# Antibody Fv design against the copper chaperone CopZ

The starting design was an antibody Fv set against a helix, loops and strands of CopZ from Picrophilus oshimae.

Target: MTKMKVTLKVYGMTCDDCVLHVKKGLEQVGKNVKVSIDGNASLEIDDSIDPYKIPSLEVFSGRYKAQVREIKDE

Starting design: VH: QVQLKESGPGLVAPSQSLSITCTVSGFSLTDLHVHWVRQPPGKGLEWLGIIYGLGVTRYDSALMSRLSISKDNSKSQVFLKMNSLQSTDTAMYYCASGFVDGFYSPDYWGQGTLVTVSA VL: DVLMTQTPLSLPVSLGDQASISCRSSQILLNVFGYDPLEWYLQKPGQSPKLLIYKASDRASGVPDRFSGSGSGTDFTLKISGVEAEDLGVYYCFQSNPRSSTFGGGTQLEIK

This is the structural model for those sequences.
Amino acid sequence: MTKMKVTLKVYGMTCDDCVLHVKKGLEQVGKNVKVSIDGNASLEIDDSIDPYKIPSLEVFSGRYKAQVREIKDE
Amino acid sequence: QVQLKESGPGLVAPSQSLSITCTVSGFSLTDLHVHWVRQPPGKGLEWLGIIYGLGVTRYDSALMSRLSISKDNSKSQVFLKMNSLQSTDTAMYYCASGFVDGFYSPDYWGQGTLVTVSA
Amino acid sequence: DVLMTQTPLSLPVSLGDQASISCRSSQILLNVFGYDPLEWYLQKPGQSPKLLIYKASDRASGVPDRFSGSGSGTDFTLKISGVEAEDLGVYYCFQSNPRSSTFGGGTQLEIK
């Protein structure tokens, strides 16, 4: 199974608790999740997952928003 | 409203390559996924592949050694190339799109272009 | 790859009847986002396919409510209540997997 590395820009994070909340949300669909307070995030997903659906996760339905910035095959 | 139109060669000889251009209007290609689908005469639909808004491609596993999908965002064009054509590649070829923030599946379809592979 | 099996291959009906078309997948379709990525298309003679149903049961914009999709997992059904002449054509199910997607073989809806 091929994996994809997805890079996101995340808006609305203002504290370390925000970063943890976003990281836990992303872990529902991917692995090796990294989230930085500056808004950079990345995760690895199985290639059967639509990377453009990540911004529609519940964690991004309120104060946090995400945009897909890069998709790479692994 | 997304509009798509396929333009292809019509008649191609066996063993040659197929090139089809899908011209897209109404939206930037970075906002769209574009699928390629074909339909041999009198037969069912066959999914060929996709190019994501950010340019990643995926192909049908049986055909991937012969297929290439690419695009030029500035010209709003998506390209399908298929090598080593045989008569069984005779089909109506469609491009079809969905929005990156909508569904993966094709929602807006071109009218199709017929490609006949004949000696 | 996921195989999609449609039955029946041909479905003759009288206008006003209910029609029922089955689509069975070789694998469970439910994804990590919590829905079945199963679509239904209609292709009328001489036309491009048109999306009718997505996520197994959601009607696409402009699709009359006589079309209904149901099912989950591996078994999916499209029902048409009160078939009209404009409903005639070939129906395809489609499983939408970003790695590799598959159409079913088609069901021709035709007048008896």
């Amino acid at each position: 199974m091929t994996k994809m590395k997805v890079t996101l820009k995340v808006y609305g994070m203002t504290c370390d608790d925000c970063v943890l909340h976003v990281k836990k949300g992303l872990e529902q669909v991917g692995k090796n999740v990294k989230v930085s307070i500056d808004g950079n995030a990345s995760l690895e997903i199985d290639d059967s997952i639509d990377p453009y659906k990540i911004p529609s996760l519940e964690v991004f339905s309120g104060r946090y928003k995400a945009q897909v910035r890069e998709i790479k095959d692994e | 409203q997304v509009q798509l139109k396929e333009s292809g060669p019509g008649l191609v000889a066996p063993s040659q390559s197929l090139s089809i251009t899908c011209t897209v209007s109404g939206f930037s290609l970075t906002d769209l996924h574009v699928h390629w689908v074909r339909q041999p005469p009198g037969k069912g639909l066959e999914w060929l592949g996709i190019i994501y808004g950010l340019g990643v491609t995926r192909y049908d596993s049986a055909l991937m050694s012969r297929l290439s999908i690419s695009k030029d965002n500035s010209k709003s064009q998506v390209f399908l190339k298929m090598n080593s054509l045989q008569s069984t590649d005779t089909a109506m070829y469609y491009c079809a799109s969905g929005f990156v923030d909508g569904f993966y599946s094709p929602d807006y379809w071109g009218q199709g272009t017929l490609v006949t592979v004949s000696a | 790859d996921v195989l999609m099996t449609q039955t029946p291959l041909s479905l003759p009906v009288s206008l006003g009847d209910q029609a029922s078309i089955s689509c069975r997948s070789s694998q469970i379709l439910l994804n990590v986002f919590g829905y079945d990525p199963l679509e239904w298309y209609l292709q009328k003679p001489g036309q491009s396919p048109k999306l009718l149903i997505y996520k197994a049961s959601d009607r696409a914009s402009g699709v009359p409510d006589r079309f209904s999709g149901s099912g989950s997992g591996t078994d999916f059904t499209l029902k048409i209540s009160g078939v009209e002449a404009e409903d005639l054509g070939v129906y395809y199910c489609f499983q939408s997997n970003p790695r590799s997607s598959t159409f079913g073989g088609g069901t021709q809806l035709e007048i008896k």

Every structure and outcome here was computed, not measured. H: and L: mark the antibody's heavy and light chains, unprefixed positions belong to the target, and numbering is sequential along each chain.

The heavy chain gathered around Tyr52, with CDR-H2 extending along the strand carrying Ile71 and Asp73, and CDR-H3 reaching Lys53. In the light chain, CDR-L1 covered Val29, Ile49, Lys53 and Leu57, while CDR-L3 followed the loop from Asp47 to Asp50.

## 1. CDR-H3

This mutant changed H:Val100 to Phe and H:Gly102 to Tyr. The valine had packed on Tyr52, and the glycine's backbone had hydrogen-bonded to Lys53. The predicted interface was far worse than the starting design's. No reliable pose emerged, perhaps because the added rings crowded the helix.

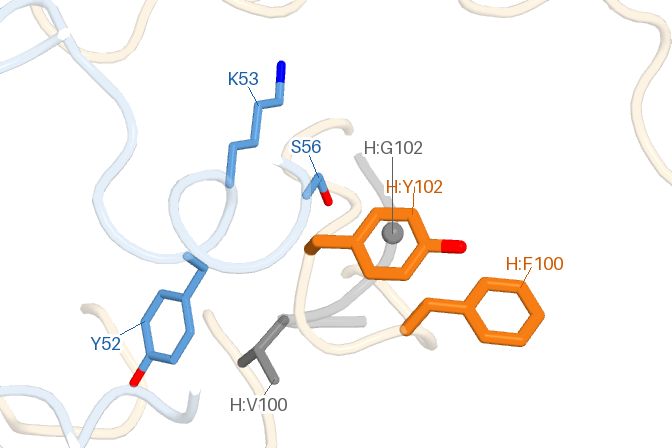
H:Val100 to Phe and H:Gly102 to Tyr near Tyr52 and Lys53, with old side chains gray, new ones orange and target residues blue. Throughout, dashed lines are the polar contacts of just the one model drawn; the text follows the consensus of the predictions, so the two can differ.

## 2. CDR-H2

H:Gly53 to Met and H:Arg58 to Tyr replaced a glycine grazing Tyr52 and an arginine salt-bridged to Asp73. The prediction flagged a large affinity loss. Placement became uncertain; lost charge pairing or bulk at the glycine could have been responsible.

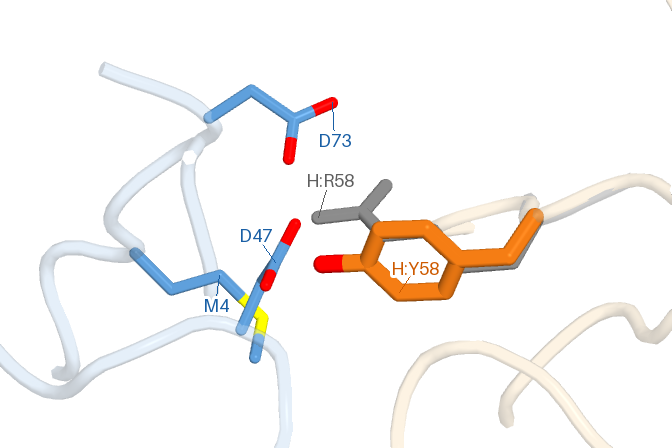
H:Arg58 to Tyr, overlaid on the earlier pose near Asp47 and Asp73.

## 3. CDR-H1 and CDR-H3

H:His33 to Asn came with H:Tyr104 to Leu. The histidine had packed on Tyr52, while the tyrosine brushed Asp50. Predicted engagement strengthened, and this became the best design so far. Both smaller residues touched those partners only lightly, leaving the gain unexplained by contacts.

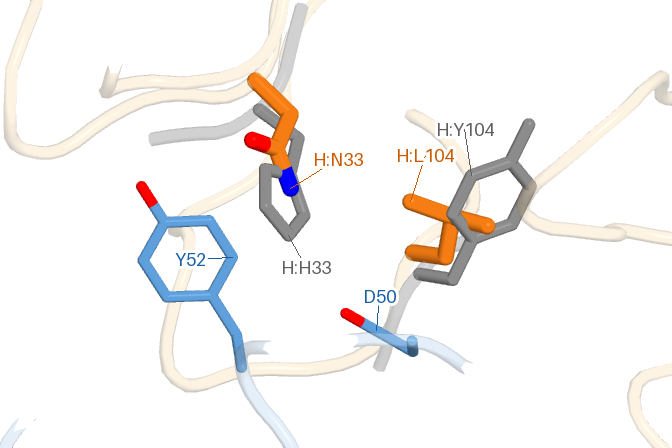
H:His33 to Asn and H:Tyr104 to Leu beside Tyr52 and Asp50.

## 4. CDR-H3 and CDR-L3

H:Phe103 to Leu and L:Pro98 to Ile altered a ring skimming Lys53 and a proline lying against Ser48, Ile49 and Asp50. The modelled interface was worse than that of the best design so far. H:Leu104 settled onto Asp50, but H:Leu103 made no lasting contact and L:Ile98 only grazed Ser48. Proline's rigid ring may have fitted this loop better.

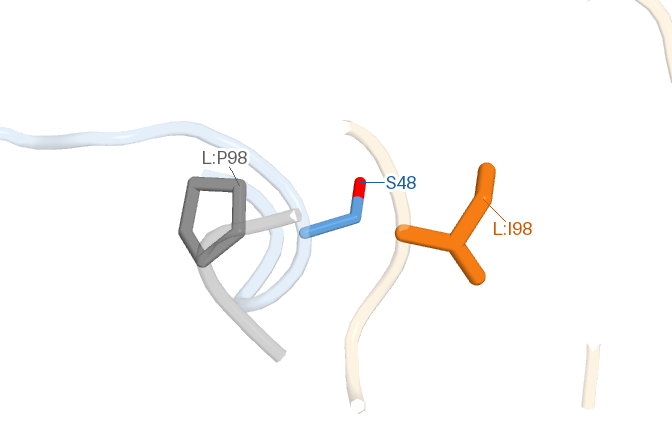
L:Pro98 to Ile beside Ser48, with the old binder overlaid on the new pose.

## 5. CDR-H2 and CDR-H3

H:Tyr52 to Thr and H:Val100 to Trp changed two residues that packed on the target's Tyr52. A large drop in affinity was predicted, with no dependable pose. Threonine may have left a gap, or tryptophan may have overfilled the valine's space.

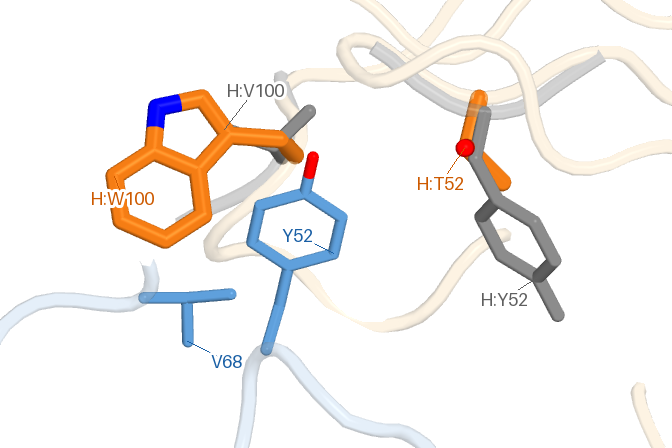
H:Tyr52 to Thr and H:Val100 to Trp, overlaid on the earlier pose near Tyr52 and Val68.

## 6. CDR-H1, CDR-H2 and CDR-L1

This mutant combined H:Asn33 to Ile, H:Leu54 to Ile and L:Phe33 to Trp. The asparagine had brushed Tyr52, and the phenylalanine had covered Ile49, Lys53 and Leu57. The leucine had packed on Tyr52, Val68, Glu70 and Ile71, with a backbone hydrogen bond to Tyr52. Computed engagement waned sharply. No pose was trustworthy, possibly because two well-fitted hydrophobic contacts were reshaped together.

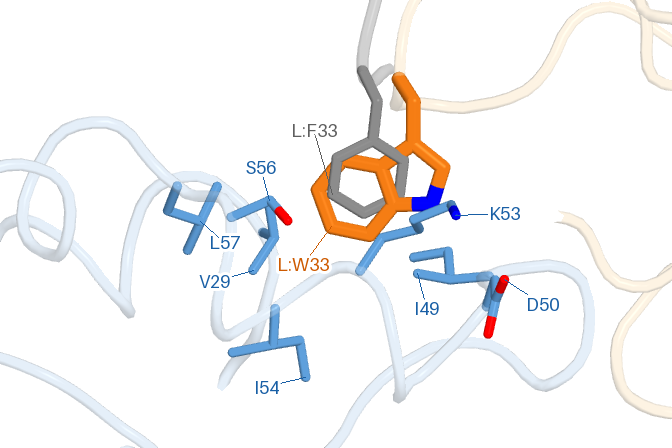
L:Phe33 to Trp near Ile49, Lys53 and Leu57.

## 7. CDR-H2

H:Tyr52 to Trp and H:Val56 to Ile enlarged residues resting on Tyr52 and Ile71, respectively. The predicted interface improved, making this the best design so far. Tryptophan spanned Met4, Pro51, Tyr52 and Ile71, and isoleucine stayed on Ile71, although H:Leu54 lost Val68. The pair probably buried this hydrophobic patch more fully.

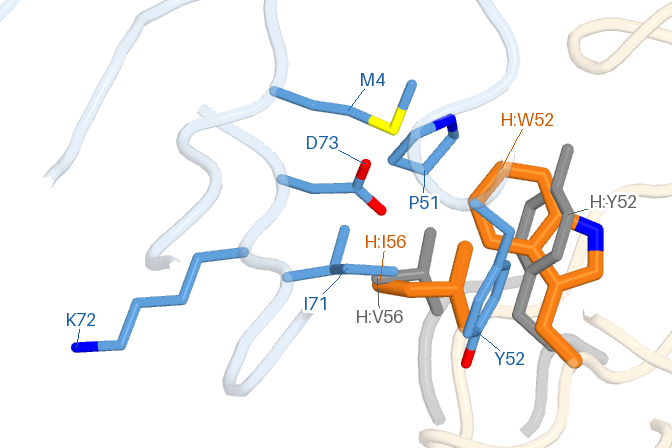
H:Tyr52 to Trp and H:Val56 to Ile among Met4, Pro51, Tyr52 and Ile71.

## 8. CDR-H2 and CDR-H3

The mutations were H:Arg58 to Trp, H:Phe103 to Leu and H:Leu104 to Ile. The old residues had paired with Asp73, grazed Lys53 and packed on Asp50, respectively. The prediction signalled a large affinity loss. The pose was unresolved, and removal of the salt bridge was again a plausible contributor.

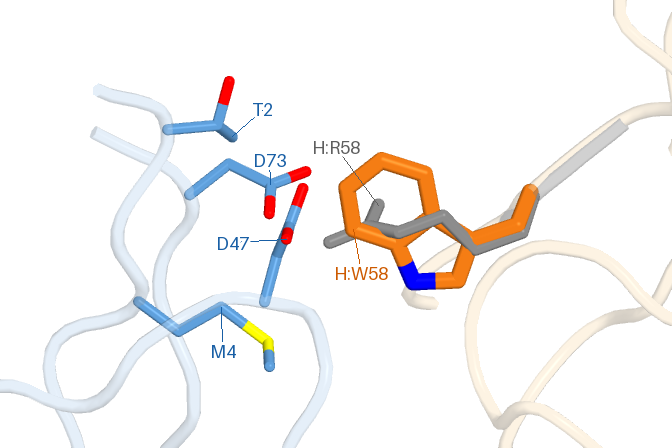
H:Arg58 to Trp, overlaid on the earlier pose near Met4 and Asp73.

## 9. CDR-H2 and CDR-H3

H:Leu54 to Phe, H:Asp101 to Tyr and H:Leu104 to Val changed the residue bridging Tyr52, Glu70 and Ile71, one brushing Lys53 and one resting on Asp50. Predicted engagement weakened. H:Tyr101 reached Tyr52, but H:Phe54 lost the backbone hydrogen bond and Glu70, and H:Val104 made only glancing contacts. H:Trp52 traded Met4 and Ile71 for Asp50, suggesting that CDR-H2 had shifted.

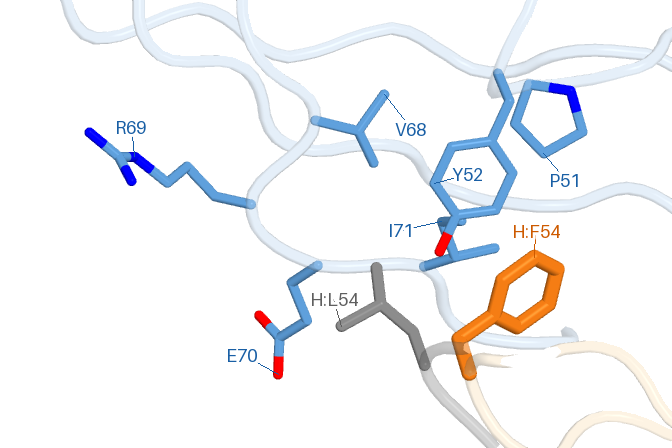
H:Leu54 to Phe near Tyr52, Glu70 and Ile71.

## 10. CDR-H2

H:Leu54 to Val and H:Ile56 to Leu altered two residues packed on Ile71. The computed interface fell far below that of the best design so far. Both still touched Ile71, and the backbone hydrogen bond survived, but valine no longer packed on Tyr52 or Glu70. It was probably too short.

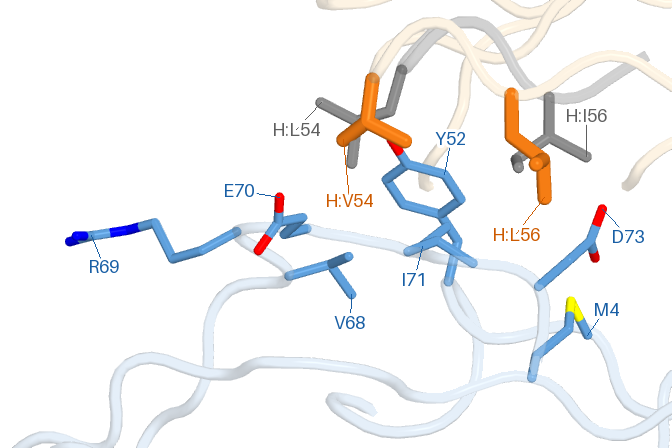
H:Leu54 to Val and H:Ile56 to Leu near Tyr52, Glu70 and Ile71.

## 11. CDR-H2, CDR-H3 and CDR-L1

H:Leu54 to Trp, H:Phe103 to Met and L:Val32 to Tyr replaced the bridging leucine, the ring grazing Lys53 and a valine on Ile49. Affinity was predicted to fall steeply. H:Trp54 added Arg69 and L:Tyr32 reached Val29 and the Gln28 backbone, but H:Met103 found no steady partner and H:Trp52 lost Ile71. The larger rings may have disturbed existing packing.

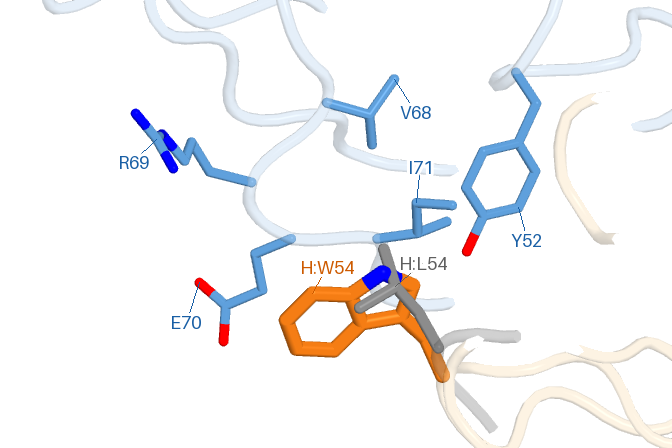
H:Leu54 to Trp beside Tyr52, Arg69, Glu70 and Ile71.

## 12. CDR-H2 and CDR-H3

H:Leu54 to Ala, H:Ile56 to Ala and H:Leu104 to Ser shortened two residues on Ile71 and one on Asp50. Modelled engagement declined greatly. Both alanines still met Ile71, but packing on Tyr52 and Glu70 from H:Ala54 was absent, and serine merely brushed Asp50 and Lys53. Less nonpolar surface was presumably buried.

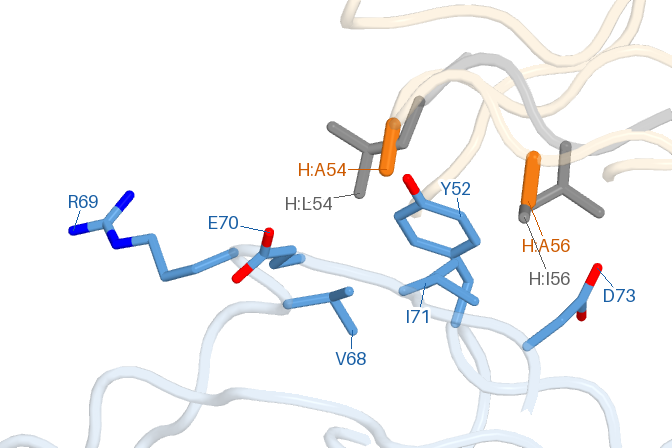
H:Leu54 to Ala and H:Ile56 to Ala near Tyr52 and Ile71.

## 13. CDR-L3

L:Pro98 to Ser and L:Arg99 to Tyr changed the proline along Ser48 to Asp50 and an arginine salt-bridged to Asp46 and Asp47. The predicted interface was far poorer. Serine kept only Ser48, and H:Gly102 lost its bond to Lys53. Tyrosine packed on Asp47 and Ser48, but a new backbone bond to Ser48 apparently could not replace the charge pairing.

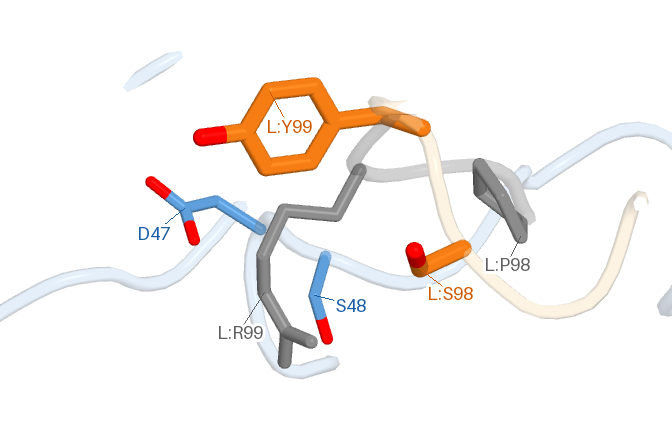
L:Pro98 to Ser and L:Arg99 to Tyr beside Asp47 and Ser48, with the old binder overlaid on the new pose.

## 14. CDR-H2 and CDR-L3

H:Trp52 to Ser and L:Arg99 to Leu replaced the ring covering the hydrophobic patch and the arginine pairing with Asp46 and Asp47. The prediction pointed to a large affinity loss. No convincing pose remained, likely because both chains gave up an anchor.

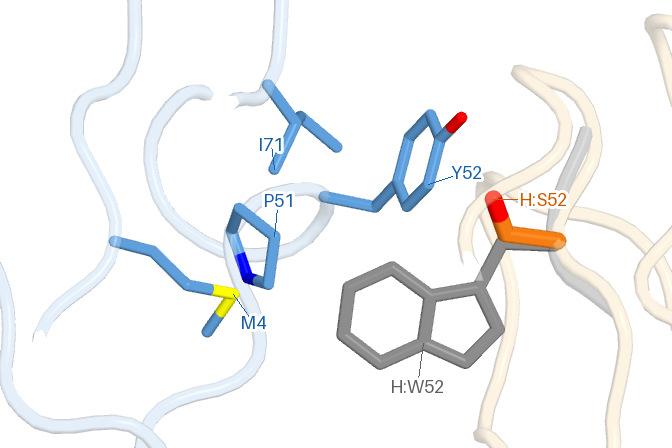
H:Trp52 to Ser, overlaid on the earlier pose near Met4, Pro51, Tyr52 and Ile71.

## 15. CDR-H3, CDR-L1 and CDR-L3

This mutant combined H:Gly102 to Met, L:Pro37 to Glu and L:Asn97 to Gln. The glycine's backbone had bonded to Lys53, the proline had no stable contact, and the asparagine had skimmed Ser48. Predicted engagement intensified, giving a new best design so far. Methionine kept the bond, while neither light-chain replacement held a contact. L:Tyr35 packed on Lys53 and H:Leu54 regained Val68, perhaps outweighing repulsion as L:Lys55 approached Lys53.

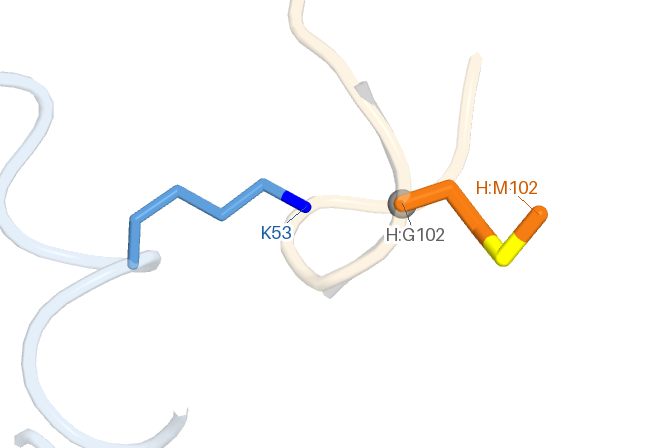
H:Gly102 to Met beside Lys53.

## 16. CDR-H2 and CDR-H3

H:Ile56 to Ala and H:Leu104 to Ser trimmed the residues on Ile71 and Asp50, this time sparing H:Leu54. The modelled interface was far worse than that of the best design so far. Both contacts faded and L:Tyr35 left Lys53, suggesting that this outer packing mattered too.

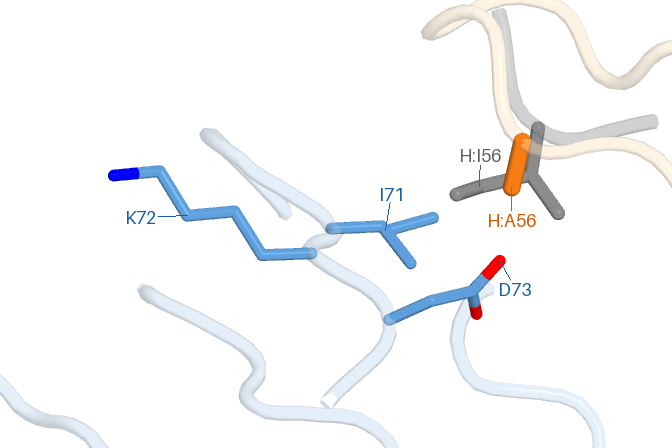
H:Ile56 to Ala near Ile71 and Asp73.

## 17. CDR-L1 and CDR-L3

The mutations were L:Phe33 to Tyr, L:Pro98 to Glu and L:Arg99 to Thr. The phenylalanine had covered Ile49, Lys53 and Leu57, while the other two held the acidic loop. A large affinity loss was predicted. Tyrosine added hydrogen bonds to the Asp50 and Ile54 backbones, but glutamate only grazed Ser48, and threonine replaced the salt bridges with a hydrogen bond to Asp47. H:Arg58 paired with Asp47, yet L:Glu37 neared Asp50, so the charge balance probably suffered.

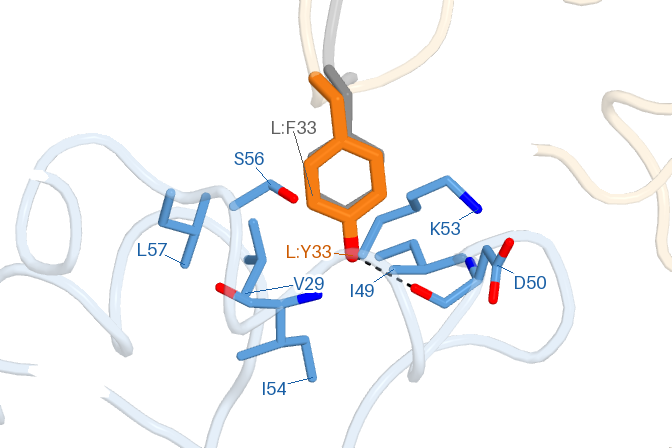
L:Phe33 to Tyr among Ile49, Asp50, Lys53, Ile54 and Leu57.

## 18. CDR-H2 and CDR-H3

H:Leu54 to Gly, H:Arg58 to Asp and H:Val100 to Asp changed two residues packed on Tyr52 and the partner of Asp73. Computed engagement dropped drastically, leaving no credible pose. Stripping hydrophobic packing while placing acids near an acidic surface was the likely cause.

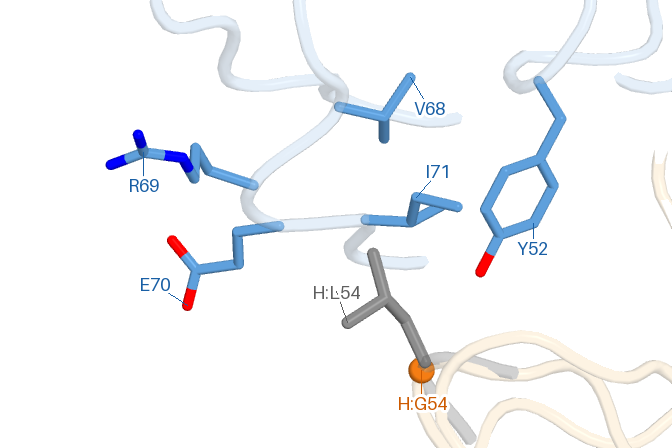
H:Leu54 to Gly, overlaid on the earlier pose near Tyr52, Val68 and Ile71.

## The final design and what CopZ favors

Mutant 15 was the best overall, with a confidently modelled interface predicted to be far better than the start. It carried the mutations of mutants 3, 7 and 15.

Final design: VH: QVQLKESGPGLVAPSQSLSITCTVSGFSLTDLNVHWVRQPPGKGLEWLGIIWGLGITRYDSALMSRLSISKDNSKSQVFLKMNSLQSTDTAMYYCASGFVDMFLSPDYWGQGTLVTVSA VL: DVLMTQTPLSLPVSLGDQASISCRSSQILLNVFGYDELEWYLQKPGQSPKLLIYKASDRASGVPDRFSGSGSGTDFTLKISGVEAEDLGVYYCFQSQPRSSTFGGGTQLEIK

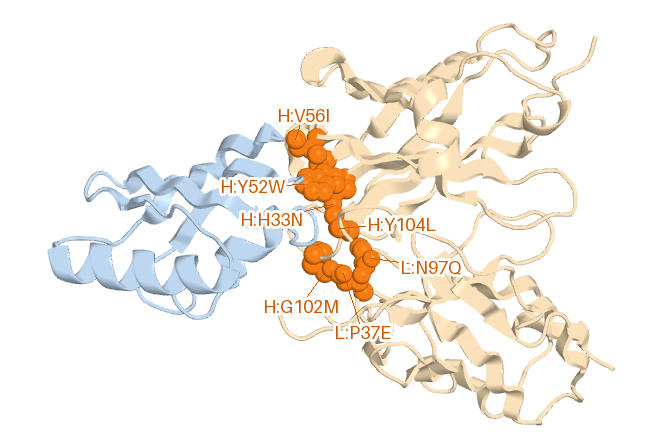
The final complex, with the target pale blue, the binder pale orange and mutated side chains as orange spheres.

Mutations always came in groups, so single-position preferences remain inferences. The predictions favored close hydrophobic cover over Tyr52 and Ile71: a broad aromatic at H:52, leucine at H:54, isoleucine at H:56 and a compact valine at H:100. Around Lys53, they favored a backbone hydrogen bond from H:102 and aromatic packing from L:Phe33 and L:Tyr35. Proline at L:98 and leucine at H:104 suited the loop around Asp50, while arginines at H:58 and L:99 matched the acidic flanks at Asp73 and at Asp46 and Asp47.

The predictions argued against removing either arginine, replacing H:Leu54 or L:Pro98, shrinking H:52, H:56 or H:104 to small side chains, and putting a ring or an acid at H:100.